# Mutating a minibinder against a fungal COQ10 START domain protein

The starting design was a 67-residue, three-helix minibinder that lay against a helix and a loop of the coenzyme Q-binding protein COQ10 START domain-containing protein from Dothideomycetes. No binding measurements enter this account; every structure and effect was predicted.

Target: MVHPEVLPTPSISAANAIWTSHGQAIIQVPATEAYSALRDFQSYSVWNKFTPSISTPSGTNNIELNDRISISYRADTRENTTSIPCRVTAVSDNDMTFALRAWLPFVPEWLLVPEKVHKITSRGEDECLYQVYETQSGVLAYAVKYWMGAKQSNMNQSIADALKMHCEKTKRRTH

Starting binder: EDEDEEEDEEDDEDLEELVEAFNNGSPEDRKIVIEELKRMGGEFDDEDSEDAREIIEILEEIFRRDR

Modelled complex:
Amino acid sequence: MVHPEVLPTPSISAANAIWTSHGQAIIQVPATEAYSALRDFQSYSVWNKFTPSISTPSGTNNIELNDRISISYRADTRENTTSIPCRVTAVSDNDMTFALRAWLPFVPEWLLVPEKVHKITSRGEDECLYQVYETQSGVLAYAVKYWMGAKQSNMNQSIADALKMHCEKTKRRTH
Amino acid sequence: EDEDEEEDEEDDEDLEELVEAFNNGSPEDRKIVIEELKRMGGEFDDEDSEDAREIIEILEEIFRRDR
Repeated sequence: MVHPEVLPTPSISAANAIWTSHGQAIIQVPATEAYSALRDFQSYSVWNKFTPSISTPSGTNNIELNDRISISYRADTRENTTSIPCRVTAVSDNDMTFALRAWLPFVPEWLLVPEKVHKITSRGEDECLYQVYETQSGVLAYAVKYWMGAKQSNMNQSIADALKMHCEKTKRRTH
Repeated sequence: EDEDEEEDEEDDEDLEELVEAFNNGSPEDRKIVIEELKRMGGEFDDEDSEDAREIIEILEEIFRRDR
């Protein structure tokens, strides 16, 4: 089903959004535990094969709106990572949400802007929904969709599944 | 015989949108698009690189015919 819904992001309006890739997983832990794992950037290499590290300005897991961060990225786990500079375009711990916009050197906004949103939604005492979605705008967004649309969707779904496995396996829960 | 399925045309629709957006740019913007596609295609050096070459060839042909 070619649905995937095209979603605006903090810096990409609905009118400018070209396409969105999605991942989601139901995680059998409290939402706050999943969000804590998601915000624990220093542990990403343990569970996130596609973004194994995130460097923040403070050197800690703390981020603020407009922070410049750097992510280590690869779309295929068989490849070496590359460093992608990003800006924090949203962070709300009350909403368990944050968003990163890639700031690609020498690539103007009309050409390509990718932005990824992470959101945890509580579904009960020991259950939550993790959603990750990545919207792209600019002329090259069409080419990226043509080239890598399925691969990016698989990557984002794999990231969602990996957070689920990480949260559910690192807990000494006996439920 | 009764195949008017549009599955094969989804990829064509993406390419048509790319070409349309490309043609709305100035000649200098179109050159920037081609150059960045070539740089990105070099990073895909596996089975995806063939698709990148095809797109680049299509846009370069359009650029040559217009200028």

The binder's helix 1 ran along target V139, Y142, A143, K145 and Y146. Helix 2 met target loop residues W110 and L111, along with L140 and W147, while binder F44 and helix 3 gathered around Y146, W147 and M148. Salt bridges joined binder D14 and D48 to target K145 and K151, respectively.

Each mutant was made from the current lead, initially the starting design, and compared with it. All mutations were in the binder, and residues numbered above 100 belong to the target.

## 1. D29->A, L37->M, A52->E, E54->A

D29->A, L37->M, A52->E and E54->A were evaluated together for predicted binding, and the call was strongly unfavorable. The mutant could not be placed reliably on the target. D29 had rested against W110, L37 against L140 and W147, and A52 against W147, while E54 only grazed Y146. A charge at position 52 may have suited the tryptophan surface poorly.

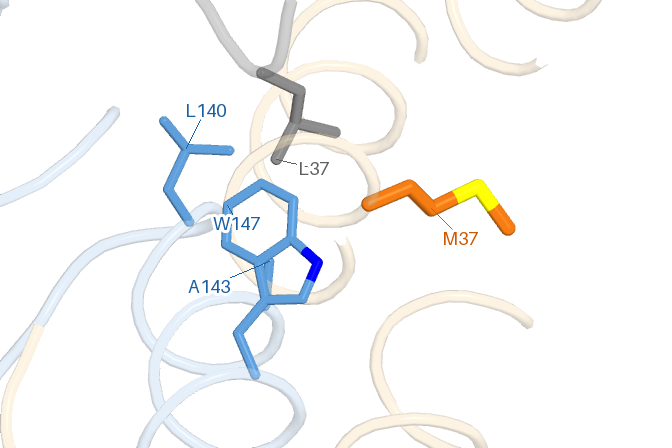
L37->M overlaid on the earlier pose near target L140, A143 and W147, with the old side chain gray, the new one orange and target residues blue. These views use one predicted model apiece and draw its polar contacts as dashes; the text follows the consensus of the predictions, so the two can differ.

## 2. A21->L, I55->A

In terms of predicted binding, A21->L with I55->A was far inferior to the current lead. No dependable bound structure emerged. Leucine may have crowded the place where A21 met V139 and Y142, while alanine removed most of the side chain that had touched Y146.

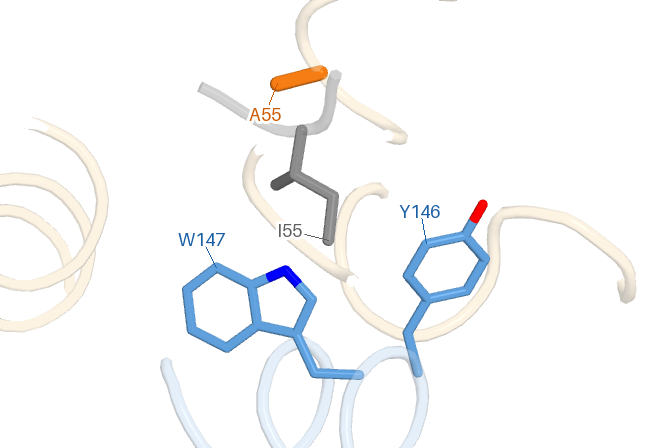
I55->A overlaid on the earlier pose near target Y146 and W147.

## 3. A21->Q, E36->P

Once A21->Q and E36->P were in the sequence, expected affinity was much lower. The binding position became uncertain. Glutamine brought polar bulk toward V139 and Y142. Proline, which lacks a backbone NH, probably disturbed helix 2 where E36 had lain against L111 and L140.

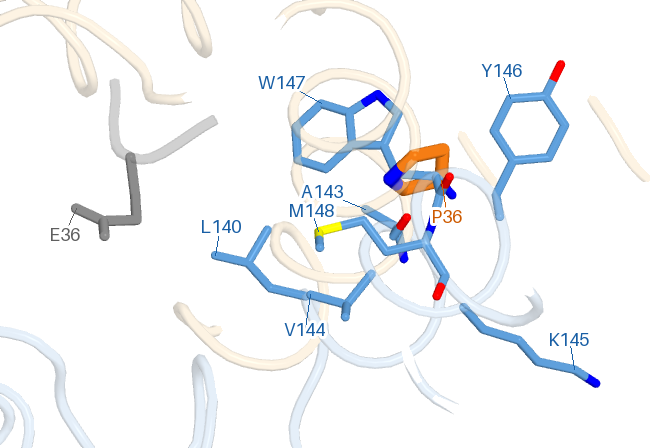
E36->P overlaid on the earlier pose, with target L140, V144 and W147.

## 4. L18->F, I32->V, A52->L, I58->V

The effect of L18->F, I32->V, A52->L and I58->V was a sharp drop in predicted affinity. The complex was unresolved. The mutations enlarged L18, beside V139, Y142 and A143, and A52, beside W147, and shortened I32, beside W110. I58 had no persistent target contact. Altered packing at the interface or within the binder could have been responsible.

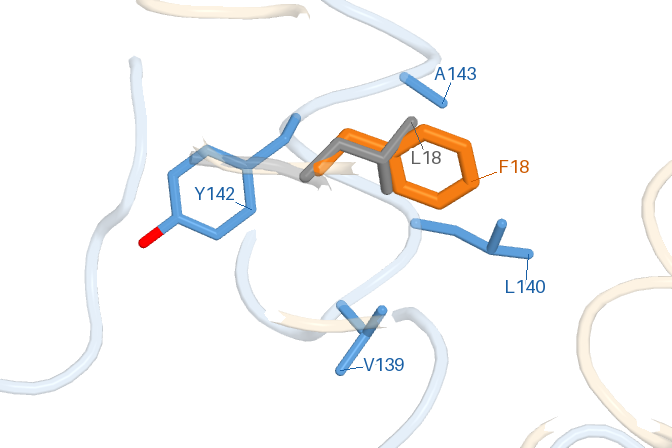
L18->F with target V139, L140, Y142 and A143.

## 5. A21->F, D51->W

A21->F and D51->W were assessed as a pair, and the binding prediction was highly unfavorable. No credible arrangement on the target was found. Large rings replaced small side chains, one against V139 and Y142 and the other at the edge of W147. Although aromatic groups can stack well, there may have been too little room.

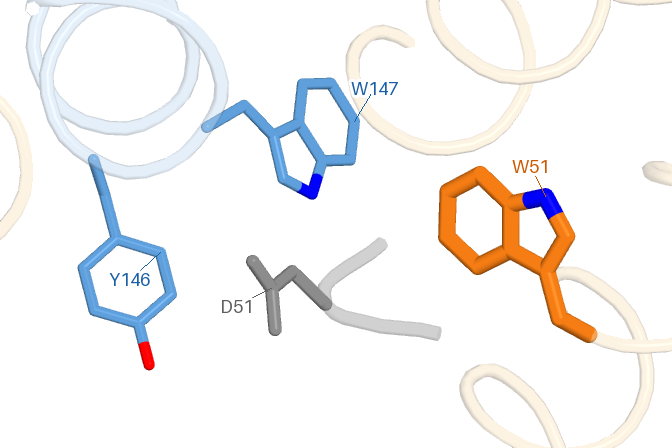
D51->W overlaid on the earlier pose near target Y146 and W147.

## 6. D14->E, E36->K

For modelled binding, D14->E with E36->K left the binder well behind the current lead. Its placement was unreliable. D14 had touched Y146 and paired with K145, and glutamate kept the charge but lengthened the reach. Lysine reversed the charge beside L111 and L140. Neither change could be singled out.

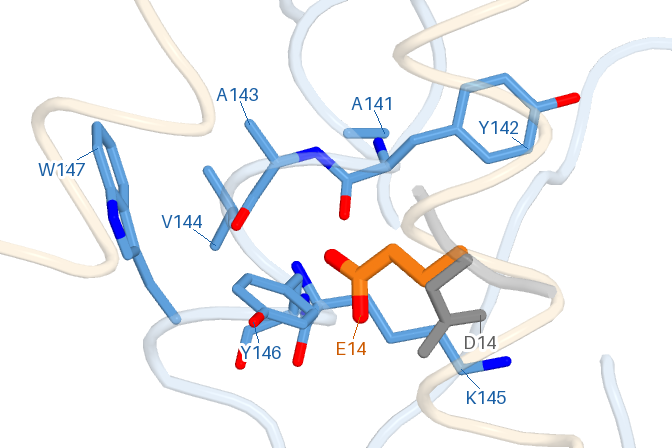
D14->E overlaid on the earlier pose near target Y142, K145 and Y146.

## 7. M40->N, D48->G

With M40->N and D48->G in place, predicted affinity was far lower. The mutant had no well-defined binding mode. M40 had only brushed L140, V144 and W147, but asparagine was a polar substitute near these nonpolar groups. Glycine removed the carboxylate that paired with K151 and may have loosened helix 3.

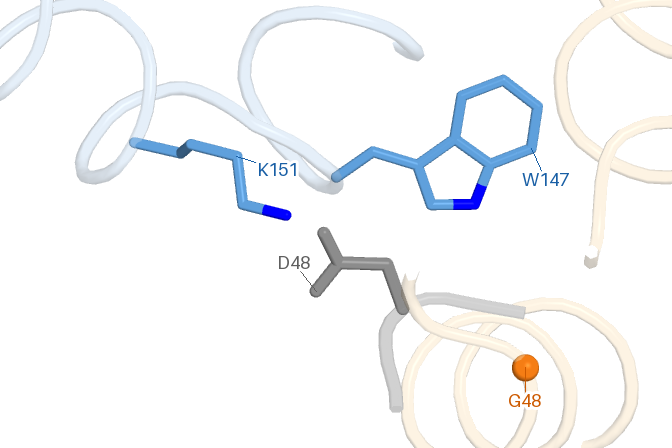
D48->G overlaid on the earlier pose near target W147 and K151.

## 8. E17->Q, L18->N, I32->E, L37->H

Together, E17->Q, L18->N, I32->E and L37->H greatly reduced computed affinity. No trustworthy complex was obtained. Glutamine neutralized the residue beside Y142. The other mutations put polar groups where hydrocarbon had covered V139, Y142, A143, W110, L140 and W147, probably making burial of this surface costly.

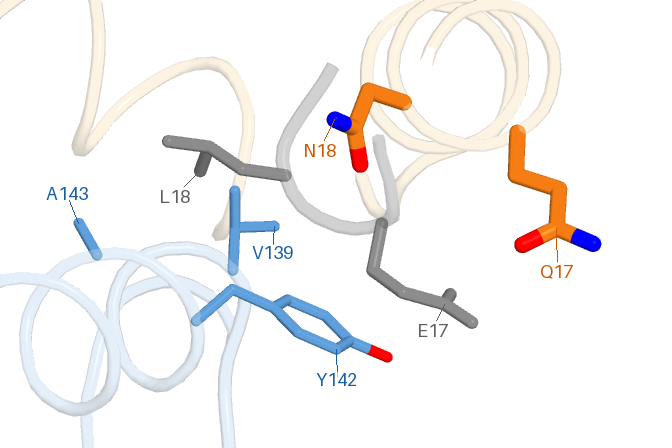
L18->N and E17->Q overlaid on the earlier pose near target V139, Y142 and A143.

## 9. A21->I, D29->A, V33->A, E36->R

A21->I, D29->A, V33->A and E36->R were evaluated, and the predicted effect on binding was very unfavorable. The bound position could not be established. D29, V33 and E36 had faced the W110 and L111 loop, so the alanines likely thinned its cover while arginine reversed a charge. Isoleucine again added bulk near V139 and Y142.

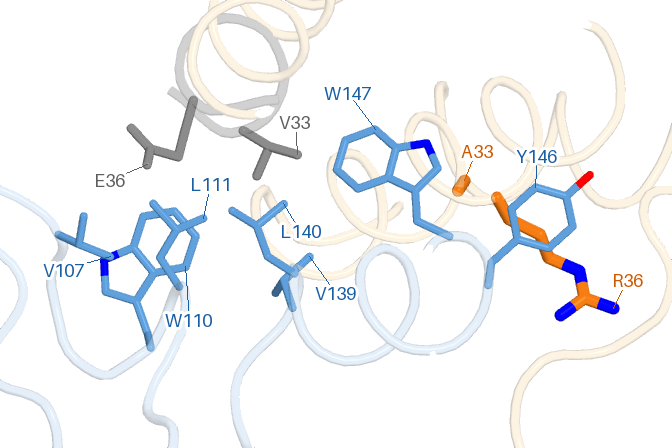
V33->A and E36->R overlaid on the earlier pose, with target W110, L111 and L140.

## 10. E10->Q, D29->N, V33->A, D51->N

As a predicted binder, the mutant with E10->Q, D29->N, V33->A and D51->N was much inferior to the current lead. It lacked a convincing fit. The amides preserved shape but removed charge at E10, which had no lasting contact, at D29 by W110 and at D51 near W147. Trimming V33 may have left a gap against W110 and L111.

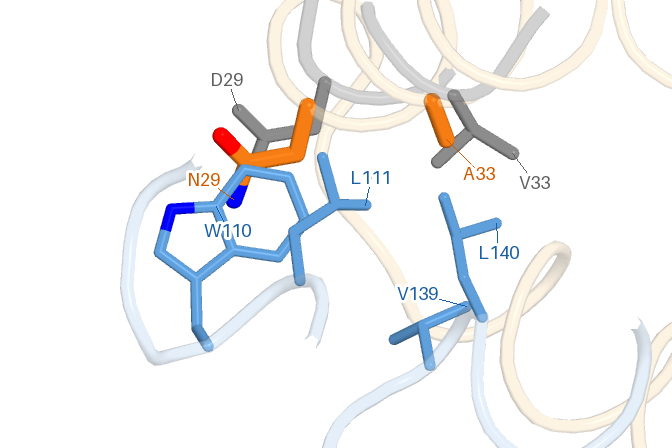
V33->A and D29->N with target W110, L111, V139 and L140.

## 11. E36->R, F44->E

Once E36->R and F44->E were introduced, expected affinity fell steeply. The interface could not be modelled with confidence. F44, in a binder loop, had covered W147 and M148, and a carboxylate was probably a poor replacement for its ring. The positive charge beside L111 and L140 may also have contributed.

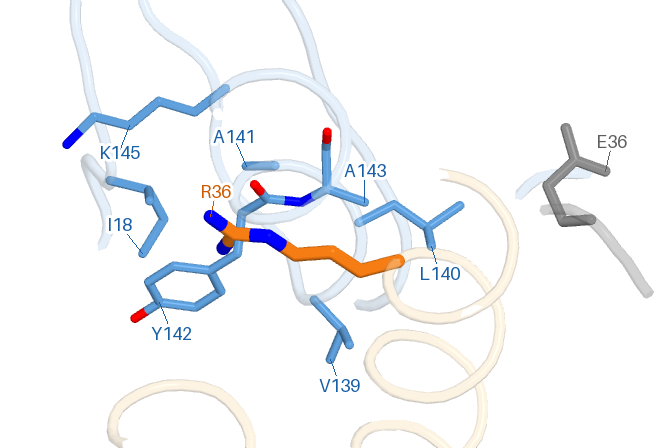
E36->R overlaid on the earlier pose, with target V139, L140 and A143.

## 12. E17->G, L18->V, L37->I, I55->M

The combination of E17->G, L18->V, L37->I and I55->M lowered predicted affinity by a wide margin. Its orientation on the target was undetermined. Glycine and valine offered less surface to V139, Y142 and A143, and both favor helices less than the residues they replaced. The other mutations reshaped side chains that had met L140, W147 and Y146.

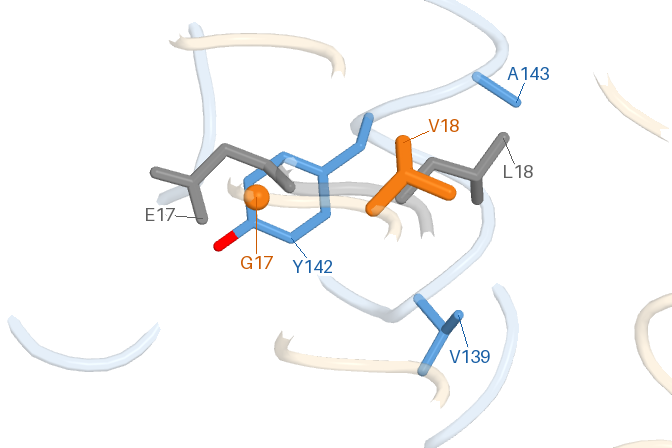
L18->V and E17->G with target V139, Y142 and A143.

## 13. D14->T, E17->R

D14->T and E17->R were evaluated for predicted binding, and the call was favorable. T14 gave up the salt bridge to K145 but still touched K145 and Y146, and now reached Y142. R17 lay against Y142, as E17 had, and the bridge from D48 to K151 disappeared. Threonine's methyl group and arginine's flat guanidinium may have suited the tyrosine ring, though their effects were not separated. This mutant became the current lead.

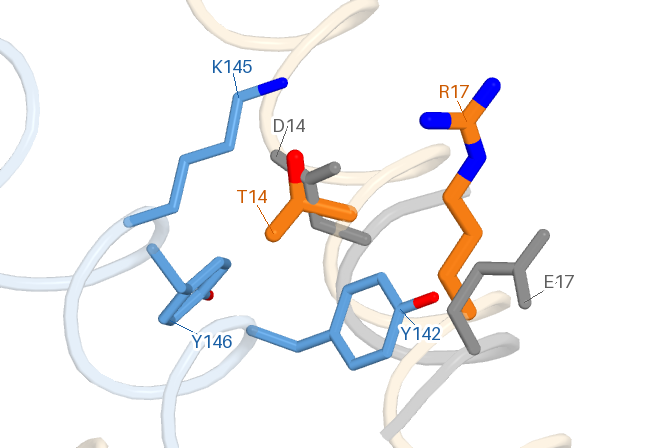
D14->T and E17->R with target Y142, K145 and Y146.

## 14. L18->F, V33->L, F44->E, A52->V

In terms of modelled binding, L18->F, V33->L, F44->E and A52->V made the binder far inferior to the current lead. No reliable complex formed. In the lead, L18 touched Y142, V33 met W110 and V139, and F44 and A52 flanked W147. Charge at position 44, as in mutant 11, or crowding from the larger side chains could explain the loss.

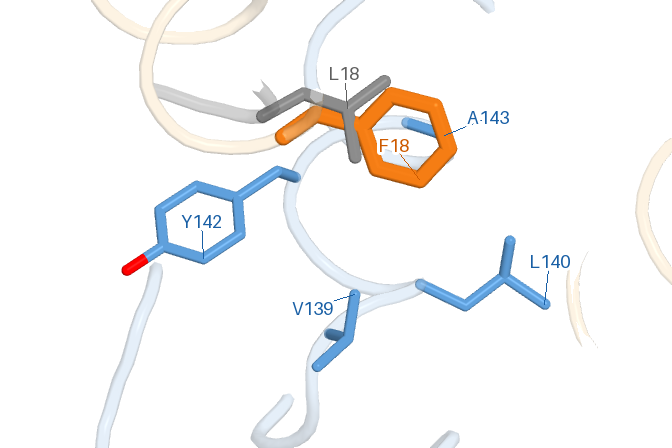
L18->F beside target V139, L140, Y142 and A143.

## 15. D2->P, D11->Q, L18->F, D29->R

Once D2->P, D11->Q, L18->F and D29->R were in the sequence, predicted affinity was much higher. Q11 kept the contact with Y146 and added a hydrogen bond to its backbone. Where L18 had touched only Y142, F18 also spanned V139, L140 and A143, although binder L37 lost contact with L140. R29 stayed against W110, where a cation could interact favorably with the ring, and position 2 remained outside the interface.

No single mutation could be credited. L18->F had also appeared in mutants 4 and 14, so its value presumably depended on the accompanying changes. All four mutations were carried into the new lead.

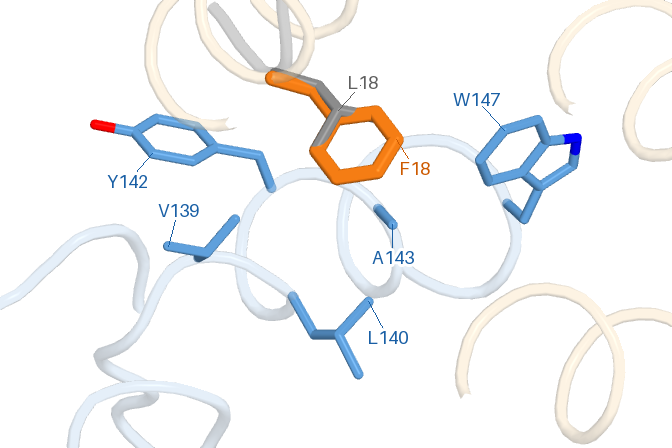
L18->F with target V139, L140, Y142, A143 and W147.

## 16. Q11->I, T14->V, F18->V, L37->M

The result of Q11->I, T14->V, F18->V and L37->M was a large fall in computed affinity. The binder could no longer be positioned with confidence. Isoleucine could not supply the side-chain hydrogen bond to Y146, V14 lacked threonine's hydroxyl near K145, and V18 was probably too short to cover the patch from V139 to A143. Methionine also added flexibility beside W147.

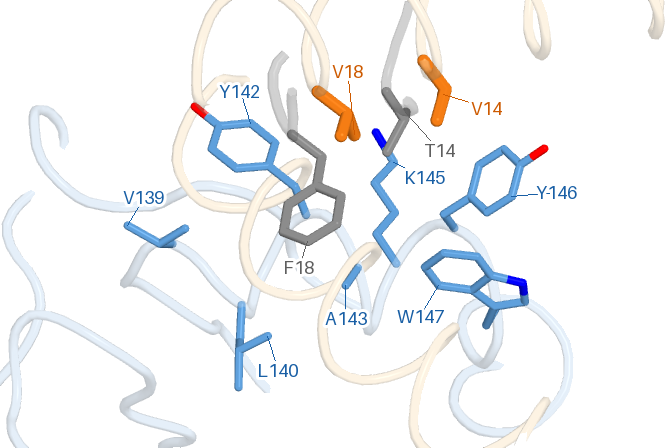
F18->V and T14->V overlaid on the earlier pose near target V139, Y142, K145 and Y146.

## 17. E7->M, G41->A

E7->M and G41->A were assessed together, and the binding prediction was favorable. E7 had grazed the target's M1, but neither new residue held a contact, so the interface did not explain the gain. Alanine in place of glycine may have stabilized helix 2. Both mutations were carried forward.

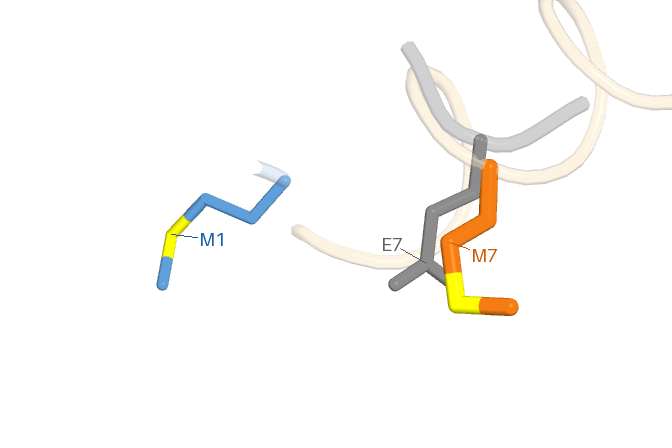
E7->M with target M1.

## 18. E1->G, F44->L

For predicted binding, E1->G with F44->L left the binder about on par with the current lead. Position 1 stayed clear of the target, and L44 met W147 and M148 as F44 had, suggesting that an aliphatic side chain could serve there. Binder M40 shifted from L140 toward A143 and W147. The lead was retained.

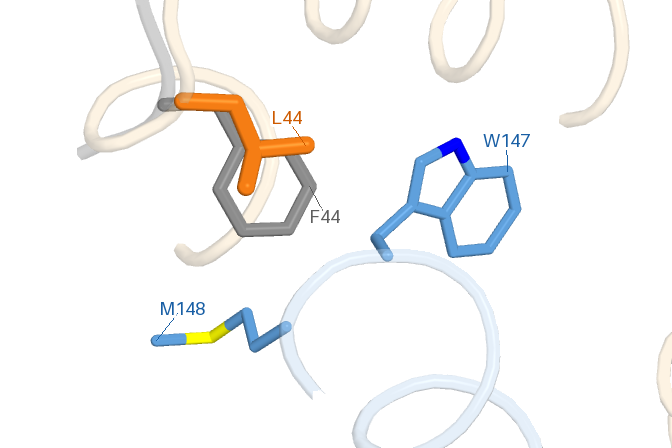
F44->L with target W147 and M148.

## The final design and what the target wants

Mutant 17 was the best overall, with a confidently modelled interface and far better predicted binding than the start. It carried D2->P, E7->M, D11->Q, D14->T, E17->R, L18->F, D29->R and G41->A.

Final binder: EPEDEEMDEEQDETLERFVEAFNNGSPERRKIVIEELKRMAGEFDDEDSEDAREIIEILEEIFRRDR

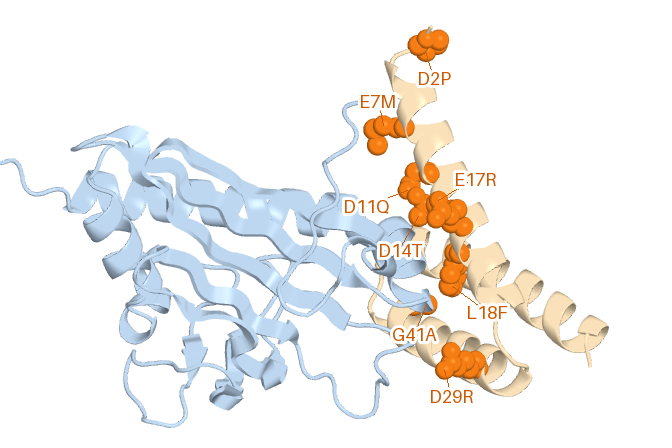
The final complex, with the target pale blue, the binder pale orange and side chains that differ from the start as orange spheres.

The predictions favored broad nonpolar cover of the target helix from V139 to M148. On the binder's helix 1, this meant an aromatic F18 across V139, L140, Y142 and A143, a small A21 beside it, and L15 against Y146. Polar residues bordered that patch: Q11 hydrogen-bonded to the Y146 backbone, compact T14 met both tyrosines, R17 lay along Y142, and E10 formed a salt bridge with K145.

At the target loop, the favored design placed R29 and hydrophobic I32 and V33 against W110, with E36 along L111 and L140. Target W147 was surrounded by nonpolar L37, F44, A52 and I55, together with D48 and a hydrogen bond from D51. Position 44 accepted phenylalanine or leucine, and the original salt bridges were dispensable.

Because mutations always came in groups, the cautions are inferences. The predictions disfavored mutants that enlarged A21 or A52, replaced V33, E36 or L37, put a small or polar residue at position 18, or introduced charge at position 44.